# Minibinder substitutions at an 8-oxo-dGTP diphosphatase interface

Target, 8-oxo-dGTP diphosphatase: MTKPMVLVAAAALIDPDGRVLICQRPEGKQLAGLWEFPGGKVEPGETPEACLIRELDEELGIRVTKSCLASFVFASHEYESFHLLMPLYLIRRWEGRVTAREHKAIAWVKPVKLADYEMPPADAPLVAWLRDFV

Starting binder: SEDSDKLKAMLKMFAKMEKLMRIIRRMAKDDGESDDERKQLERILKQFFESQKKRAKKFEKRLKERRQ

This is the structural model for those sequences.
């Protein structure tokens, strides 16, 4: 029997200077202290785009229009009990001020410096794509 | 070359996308919610595949022009 697929929507927010937002996982969660791209699990009946819009409002206090989500690359990782699929969208426009509402910290990082931050296995391969294509 | 390495990375991503699409299409169709989840996964993978295909074509064109 095939493992279930778990879908997580994630975003690379890119500011006018070409820096990418990464967020530090809070204490008390798995992989606490590691840096990740903001986003979350897609809920039943929800599209990845709607999920990402909801999660970005909750986590960062910003509003993003669906048309501003640009498909980029995805990450995938096979865990023992499930397979993770994580589409990464590029976002260059939003309303509101980015605020760390749920994360321990946030950082705006030039793509060439993203490798200096420790990330979960699923997120780490995305760094090379951002470095090379953004 | 760095450009050749980038093209190779894109090709590996396409192979991975095709493998994942095959896995998703094999997912059991035992209820309507499971079928809807499979279709959503297919849509997303196709969307990202097409986006990357366009990027690869532009990159490949620039490489050919640069060699001439």
């Amino acid at each position: 029997m095939t493992k279930p697929m778990v879908l997580v929507a994630a975003a690379a927010l890119i500011d006018p200077d070409g820096r990418v937002l990464i967020c530090q996982r809070p204490e008390g969660k798995q992989l606490a202290g590691l840096w990740e791209f903001p986003g979350g699990k897609v809920e039943p009946g929800e599209t990845p785009e709607a999920c990402l819009i909801r999660e970005l409002d909750e986590e960062l206090g910003i509003r993003v229009t669906k048309s501003c989500l640009a498909s980029f690359v995805f990450a995938s990782h096979e865990y023992e009990s499930f397979h993770l699929l994580m589409p990464l969208y590029l976002i260059r426009r939003w309303e509101g001020r980015v605020t760390a509402r749920e994360h321990k910290a946030i950082a705006w990082v030039k793509p060439v410096k993203l490798a200096d931050y420790e990330m979960p296995p699923a997120d780490a391969p995305l760094v090379a794509w951002l470095r090379d294509f953004v | 070359s760095e450009d050749s390495d980038k093209l190779k990375a894109m090709l590996k991503m396409f192979a991975k996308m095709e493998k994942l699409m095959r896995i998703i299409r094999r997912m059991a169709k035992d209820d309507g919610e499971s079928d809807d989840e499979r279709k959503q996964l297919e849509r997303i993978l196709k969307q990202f595949f097409e986006s990357q295909k366009k990027r690869a074509k532009k990159f490949e064109k620039r490489l050919k022009e640069r060699r001439q």

All effects described here are computational: the structures and outcomes came from prediction, not from an assay.

## Binder helix 2 and the target's strands

The first design combined R43L and F48A, and predicted binding fell far below that of the starting binder, the initial incumbent. Both positions lay on binder helix 2, where Arg43 had formed a salt bridge with target Glu49 and Phe48 had covered target Ser71, Phe72, Val73, Pro87, Leu88 and Tyr89. The variant could not be placed reliably. Losing the charge pair, the ring or both may have been responsible.

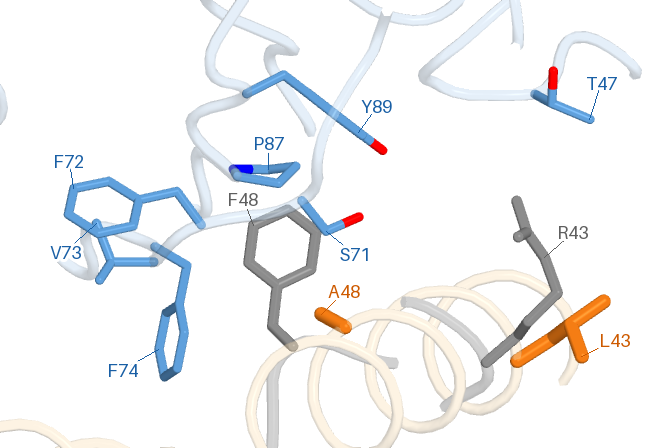
F48A and R43L near target Ser71, Phe72, Val73 and Tyr89, with old side chains gray, new ones orange and target residues blue. Throughout, dashed lines are the polar contacts of just the one model drawn; some don't hold up in repeat predictions, and the text doesn't count them.

When A9L and F48V were introduced, modelled binding improved, and this design became the incumbent. On helix 1, Ala9 had only grazed target Trp129, whereas leucine packed against both Ala128 and Trp129. Val48 kept only target Val73 from the ring's broad footprint, and binder Gln47 lost its hydrogen bond to target Ser71. The ring was thus dispensable here, although neither substitution could be credited alone.

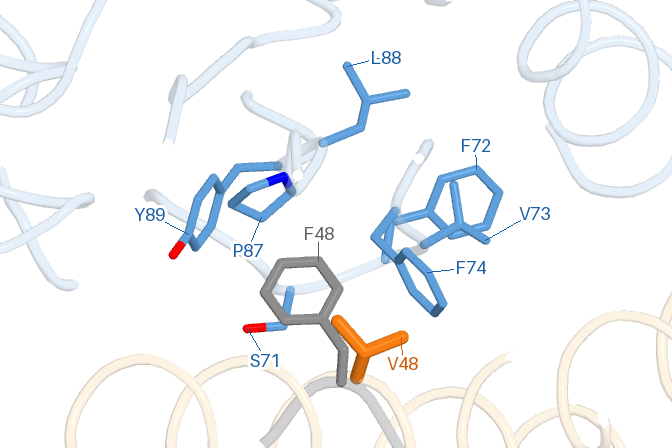
F48V beside target Ser71, Phe72, Val73 and Pro87.

Following L41K and Q52Y, the complex showed severely impaired binding in the prediction. On helix 2, Leu41 had rested against target Met5 and Leu7, while Gln52 had touched target Trp129 and hydrogen-bonded to the Phe72 backbone. No dependable pose emerged. A charge on a nonpolar patch and an oversized ring were both plausible causes.

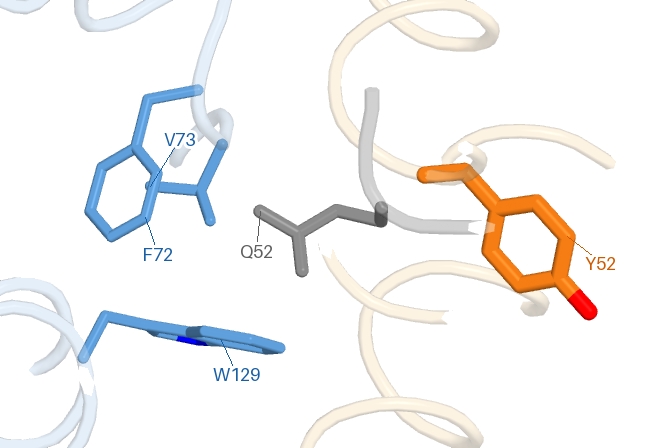
Q52Y laid onto the earlier design's pose, near target Phe72, Val73 and Trp129.

Predicted affinity after L45F and R55Q was greatly reduced. These helix 2 positions had contacted the target's aromatic rings, Leu45 at Phe74 and Arg55 at Phe72. Phenylalanine may have crowded the interface, or glutamine may have offered too little nonpolar surface, but the variant's position was too uncertain to tell.

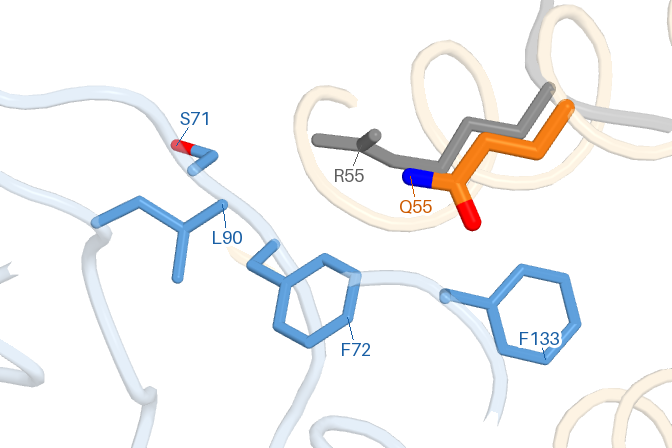
R55Q near target Ser71, Phe72 and Phe133.

With I44E alone, computed binding moved sharply downward. Ile44, on helix 2, had nestled among target Leu7, Pro48 and Pro87, and the variant had no trustworthy placement. A carboxylate would probably shed water there without gaining a polar partner.

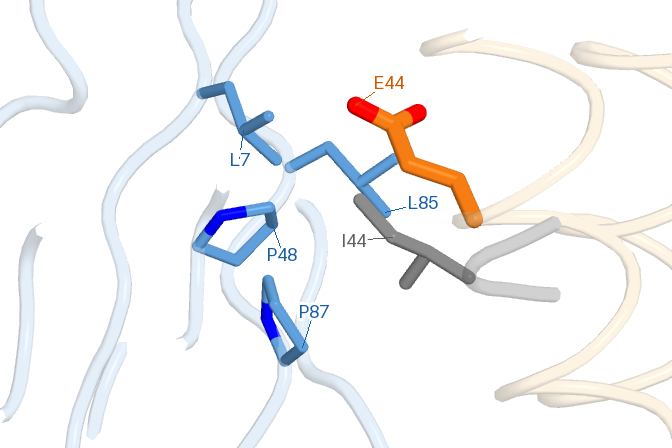
I44E laid onto the earlier design's pose, among target Leu7, Pro48, Leu85 and Pro87.

Introducing Q52L strengthened predicted binding, and the substitution was carried forward. Leucine kept the contact with target Trp129 but gave up the hydrogen bond to the target's Phe72 backbone, which binder Ser51 now made instead. A moderately sized nonpolar group probably suited the tryptophan while its neighbor satisfied the backbone.

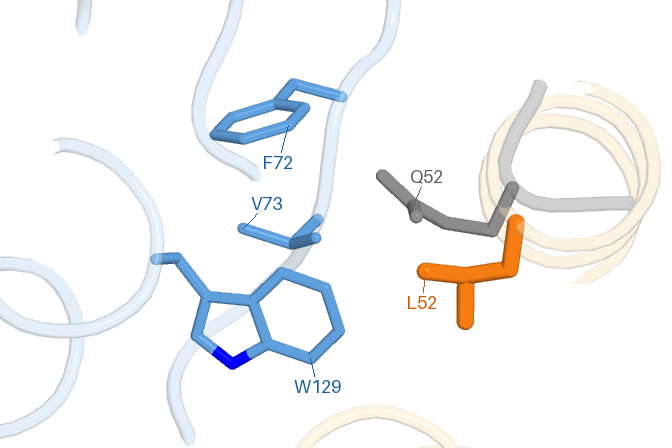
Q52L beside target Phe72, Val73 and Trp129.

## The target helix bearing Trp129 and Phe133

Following L9V and R55V, modelled binding was heavily impaired. Binder Leu9 had spanned target Ala128, Trp129, Asp132 and Phe133, but valine reached only Trp129. Position 55 shifted from target Phe72 to Phe133, which binder Phe59 also met, and binder Ser51 lost its backbone hydrogen bond. Shorter reach may have mattered, as may valine's weak preference for helices.

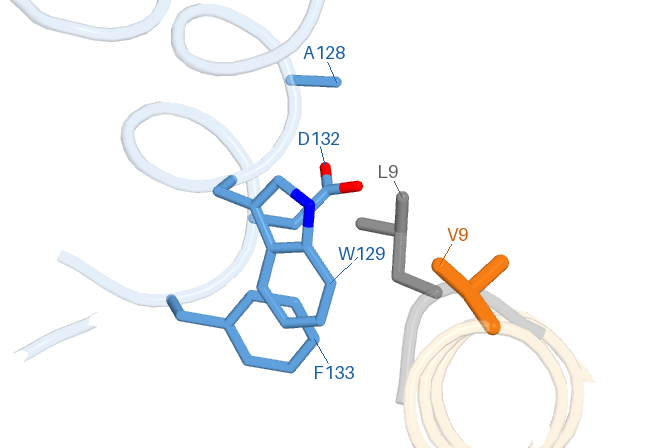
L9V facing target Ala128, Trp129, Asp132 and Phe133.

Computed affinity after L9M and K16E was essentially unchanged, so the incumbent remained. Methionine preserved leucine's contacts except for target Asp132, consistent with a flexible nonpolar chain filling similar space. Farther along helix 1, Glu16 lay against target Phe74 as lysine had, and added a hydrogen bond to Ser76 without evident net benefit.

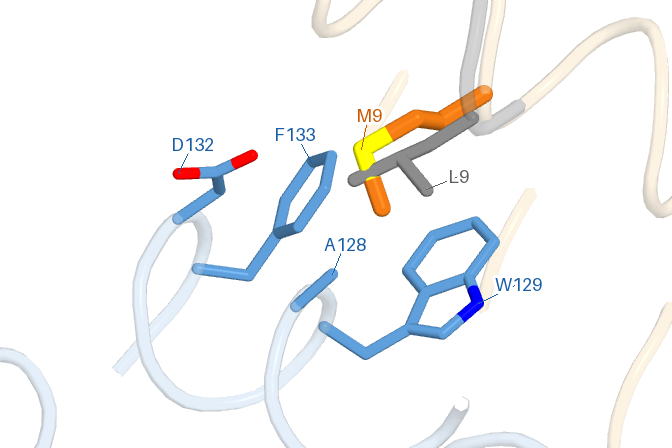
L9M facing target Ala128, Trp129, Asp132 and Phe133.

## The regions around target Glu49 and Phe74

Per the model, R43Y moved binding upward, giving a new incumbent. In place of arginine's salt bridge, tyrosine hydrogen-bonded to target Glu49 and lay against Pro48 and Glu49. Binder Gln47 gained packing and a hydrogen bond with target Tyr89, although binder Met10 and Gln40 lost contact with target Phe133 and Pro48, respectively. The ring probably helped by covering surface while retaining a polar partner for the glutamate.

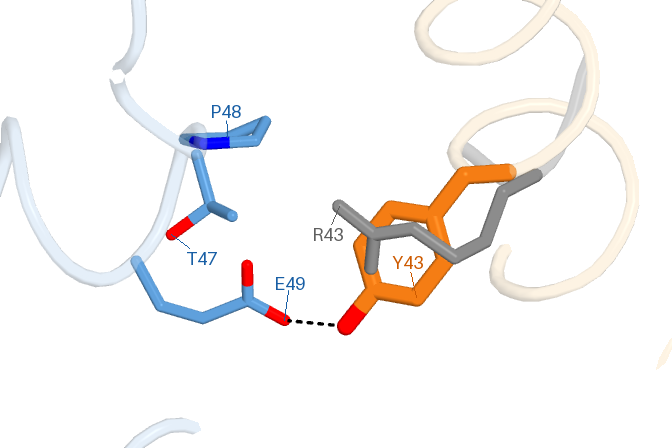
R43Y beside target Thr47, Pro48 and Glu49.

When L20F and Q47L were introduced, predicted binding weakened. On helix 1, Phe20 added target Met5 and Ser76 to leucine's contacts with Phe74 and Leu85. Gln47 had hydrogen-bonded to target Glu49, Ser71 and Tyr89, whereas Leu47 had only a bond from its backbone to Ser71. Losing that network may have outweighed the new packing, which included binder Leu41 and Leu45.

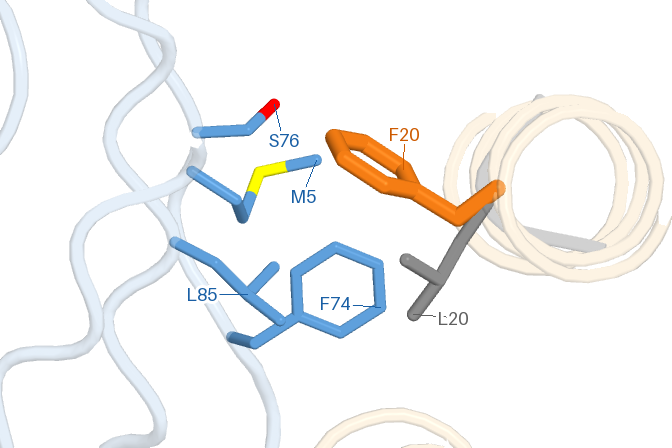
L20F among target Met5, Phe74, Ser76 and Leu85.

## The nonpolar flanks of the interface

Following L41I and R55L, the complex showed about the same modelled binding, and neither substitution was kept. Binder Leu41 had by now only brushed target Leu85, while isoleucine engaged both Met5 and Leu85. Leu55 met target Phe72 and Phe133 just as arginine had, suggesting that this position needed nonpolar surface more than charge.

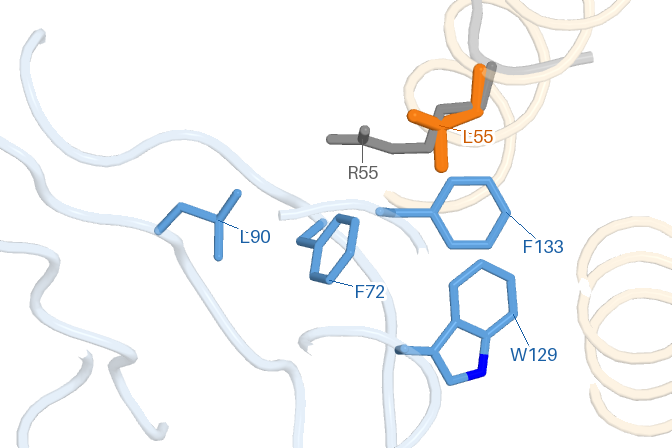
R55L near target Phe72, Trp129 and Phe133.

Predicted affinity after L9V and R55V, now applied to the Tyr43 incumbent, was again greatly reduced. Binder Val9 lost only target Asp132 this time, Val55 lost target Phe72, and binder Met10 regained target Phe133. These modest changes did not fully explain so large a decline.

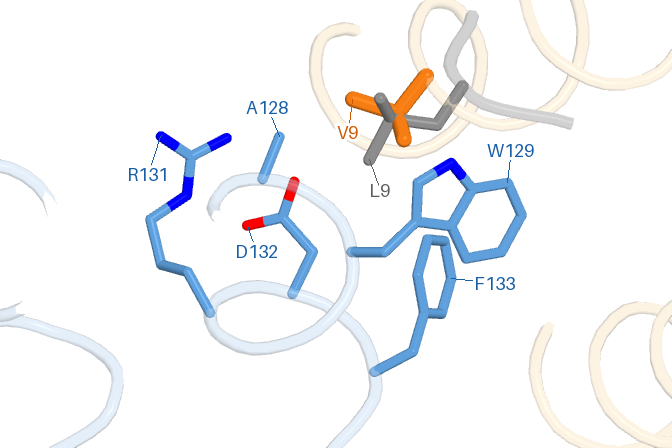
L9V near target Ala128, Trp129, Asp132 and Phe133.

After L9F and Q47S, computed binding dropped steeply. Binder Phe9 retained target Trp129 and Phe133 but not Ala128 or Asp132. Ser47 scarcely reached target Ser71 and made none of glutamine's hydrogen bonds. Binder Ser51 also lost its bond to the target backbone, and packing shifted along both helices. An ill-fitting ring, an overly short polar group or both could have been responsible.

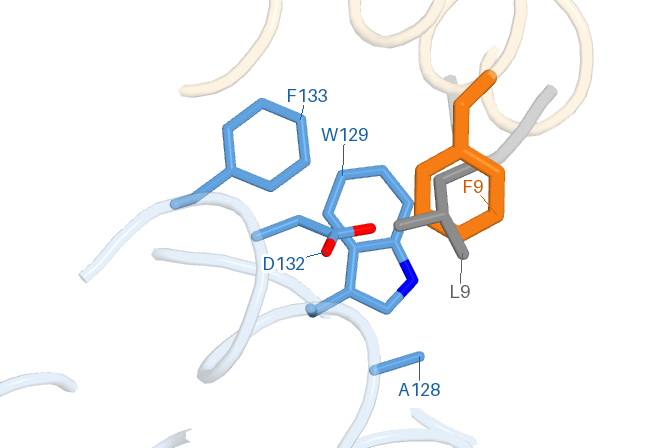
L9F facing target Ala128, Trp129, Asp132 and Phe133.

Introducing M10L and L20V on helix 1 weakened predicted binding. Leu10 settled against target Trp129 and Phe133, which methionine had only skimmed, and binder Leu45 gained contact with target Phe74. Val20, however, kept target Phe74 and lost Leu85. Its shorter reach may have cost more than the other contacts returned.

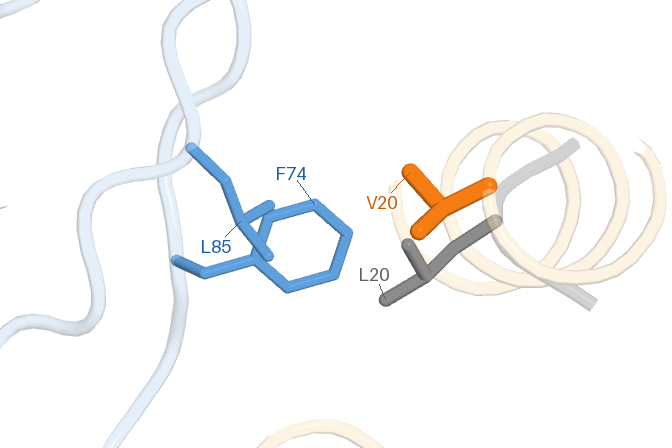
L20V beside target Phe74 and Leu85.

Following L41P, modelled binding was impaired. Proline contacted target Met5 and Leu7, where leucine had only brushed Leu85. Binder residues 10, 44 and 45 also gained packing, while binder Leu20 lost target Leu85. These contacts did not explain the decline, but proline lacks a backbone hydrogen-bond donor and may have strained helix 2.

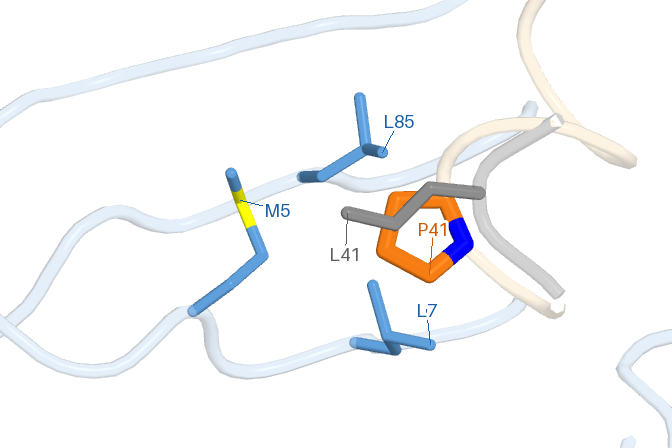
L41P near target Met5, Leu7 and Leu85.

Computed affinity after L20K and Y43W was far lower. Binder Leu20 had covered target Phe74 and Leu85, and binder Tyr43 had engaged target Pro48 and Glu49. The variant yielded no reliable complex. Lysine may have brought charge onto a hydrophobic patch, while tryptophan was bulkier than tyrosine and lacked its hydroxyl.

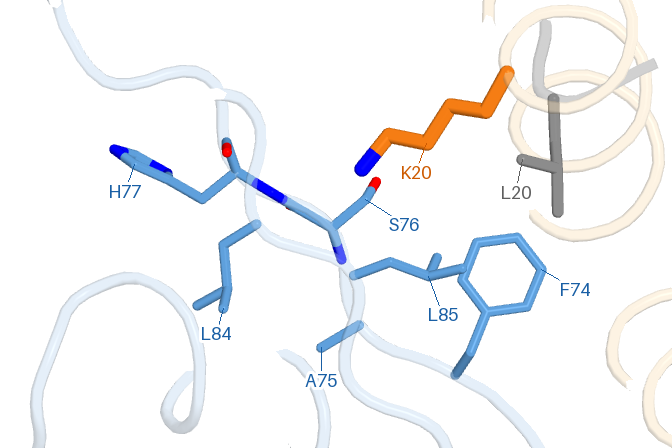
L20K laid onto the earlier design's pose, near target Phe74, Ser76 and Leu85.

## The periphery of binder helix 2

Per the model, K57A moved binding neither up nor down, and it was not retained. Neither lysine nor alanine made lasting contact with the target, which probably explained the tolerance.

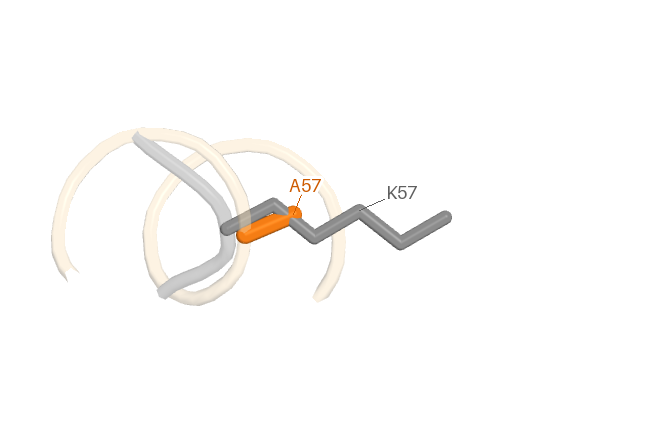
K57A, with no target residue close enough to be drawn.

When Q40L was introduced, predicted binding stayed about the same, leaving the incumbent in place. Gln40 had touched target Leu7 and hydrogen-bonded to the Glu46 backbone. Leucine kept Leu7 and exchanged the bond for contact with Pro48, while binder Ile44 gained target Leu85. The polar loss and nonpolar gains may have balanced.

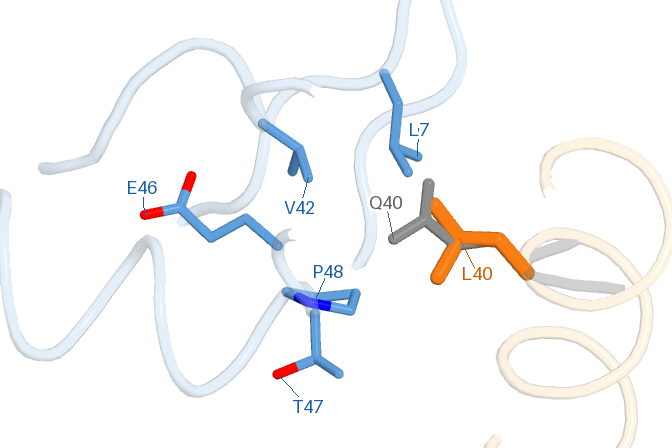
Q40L near target Leu7, Glu46 and Pro48.

Following E37M and R55L, the complex showed improved binding in the prediction, and both substitutions were kept. Binder Glu37 had hardly reached target Met5, whereas methionine packed against Met5 and Leu7. Leu55 retained target Phe133 but lost Phe72. The earlier neutral result with R55L and L41I hinted that Met37 contributed, but neither substitution was tested alone.

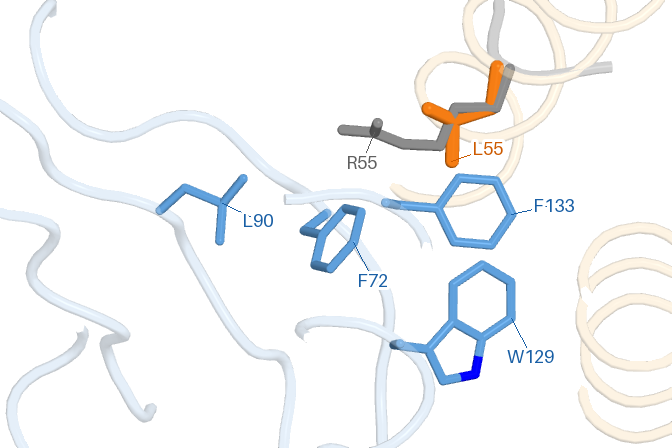
R55L near target Phe72, Trp129 and Phe133.

## The resulting complex

This last design was the best overall. It carried A9L, E37M, R43Y, F48V, Q52L and R55L, had a confidently modelled interface, and was predicted to bind far better than the starting binder.

Final binder: SEDSDKLKLMLKMFAKMEKLMRIIRRMAKDDGESDDMRKQLEYILKQVFESLKKLAKKFEKRLKERRQ

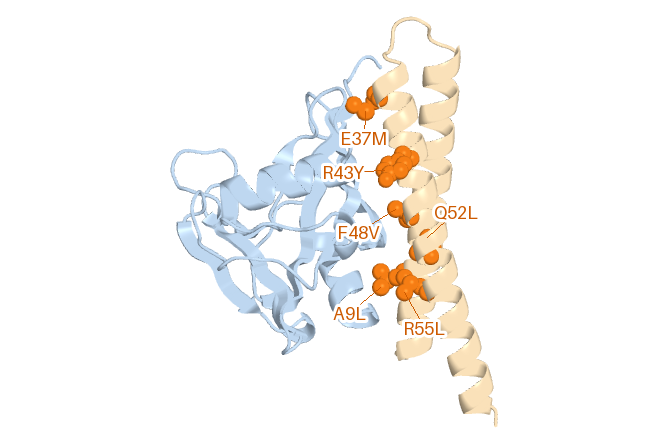
The whole final complex, with the target pale blue, the binder pale orange and side chains that differ from the start as orange spheres.

## What the target wants from a binder

The predictions favored medium-sized nonpolar side chains against the target helix bearing Trp129 and Phe133: leucine or methionine at binder position 9, and leucine at 52 and 55, alongside Met10. Over the target's strands, binder Met13, Met17, Leu20 and Val48 covered Phe74, while Met37, Leu41 and Ile44 shared the patch formed by target Met5, Leu7, Leu85 and Pro87.

They also favored specific polar contacts: binder Tyr43 with target Glu49, binder Gln47 with target Glu49 and Tyr89, and binder Ser51 with the target's Phe72 backbone. Binder positions 16, 40 and 57 appeared more permissive.

The clearest things to avoid were a negative charge at binder position 44 and proline at 41, each tested alone. With less certainty, because they came in pairs, the predictions also disfavored lysine at 20 or 41, valine at 9, 20 or 55, aromatic rings at 9, 45 or 52, alanine at 48, and replacements that removed the side-chain hydrogen bonds of Tyr43 or Gln47.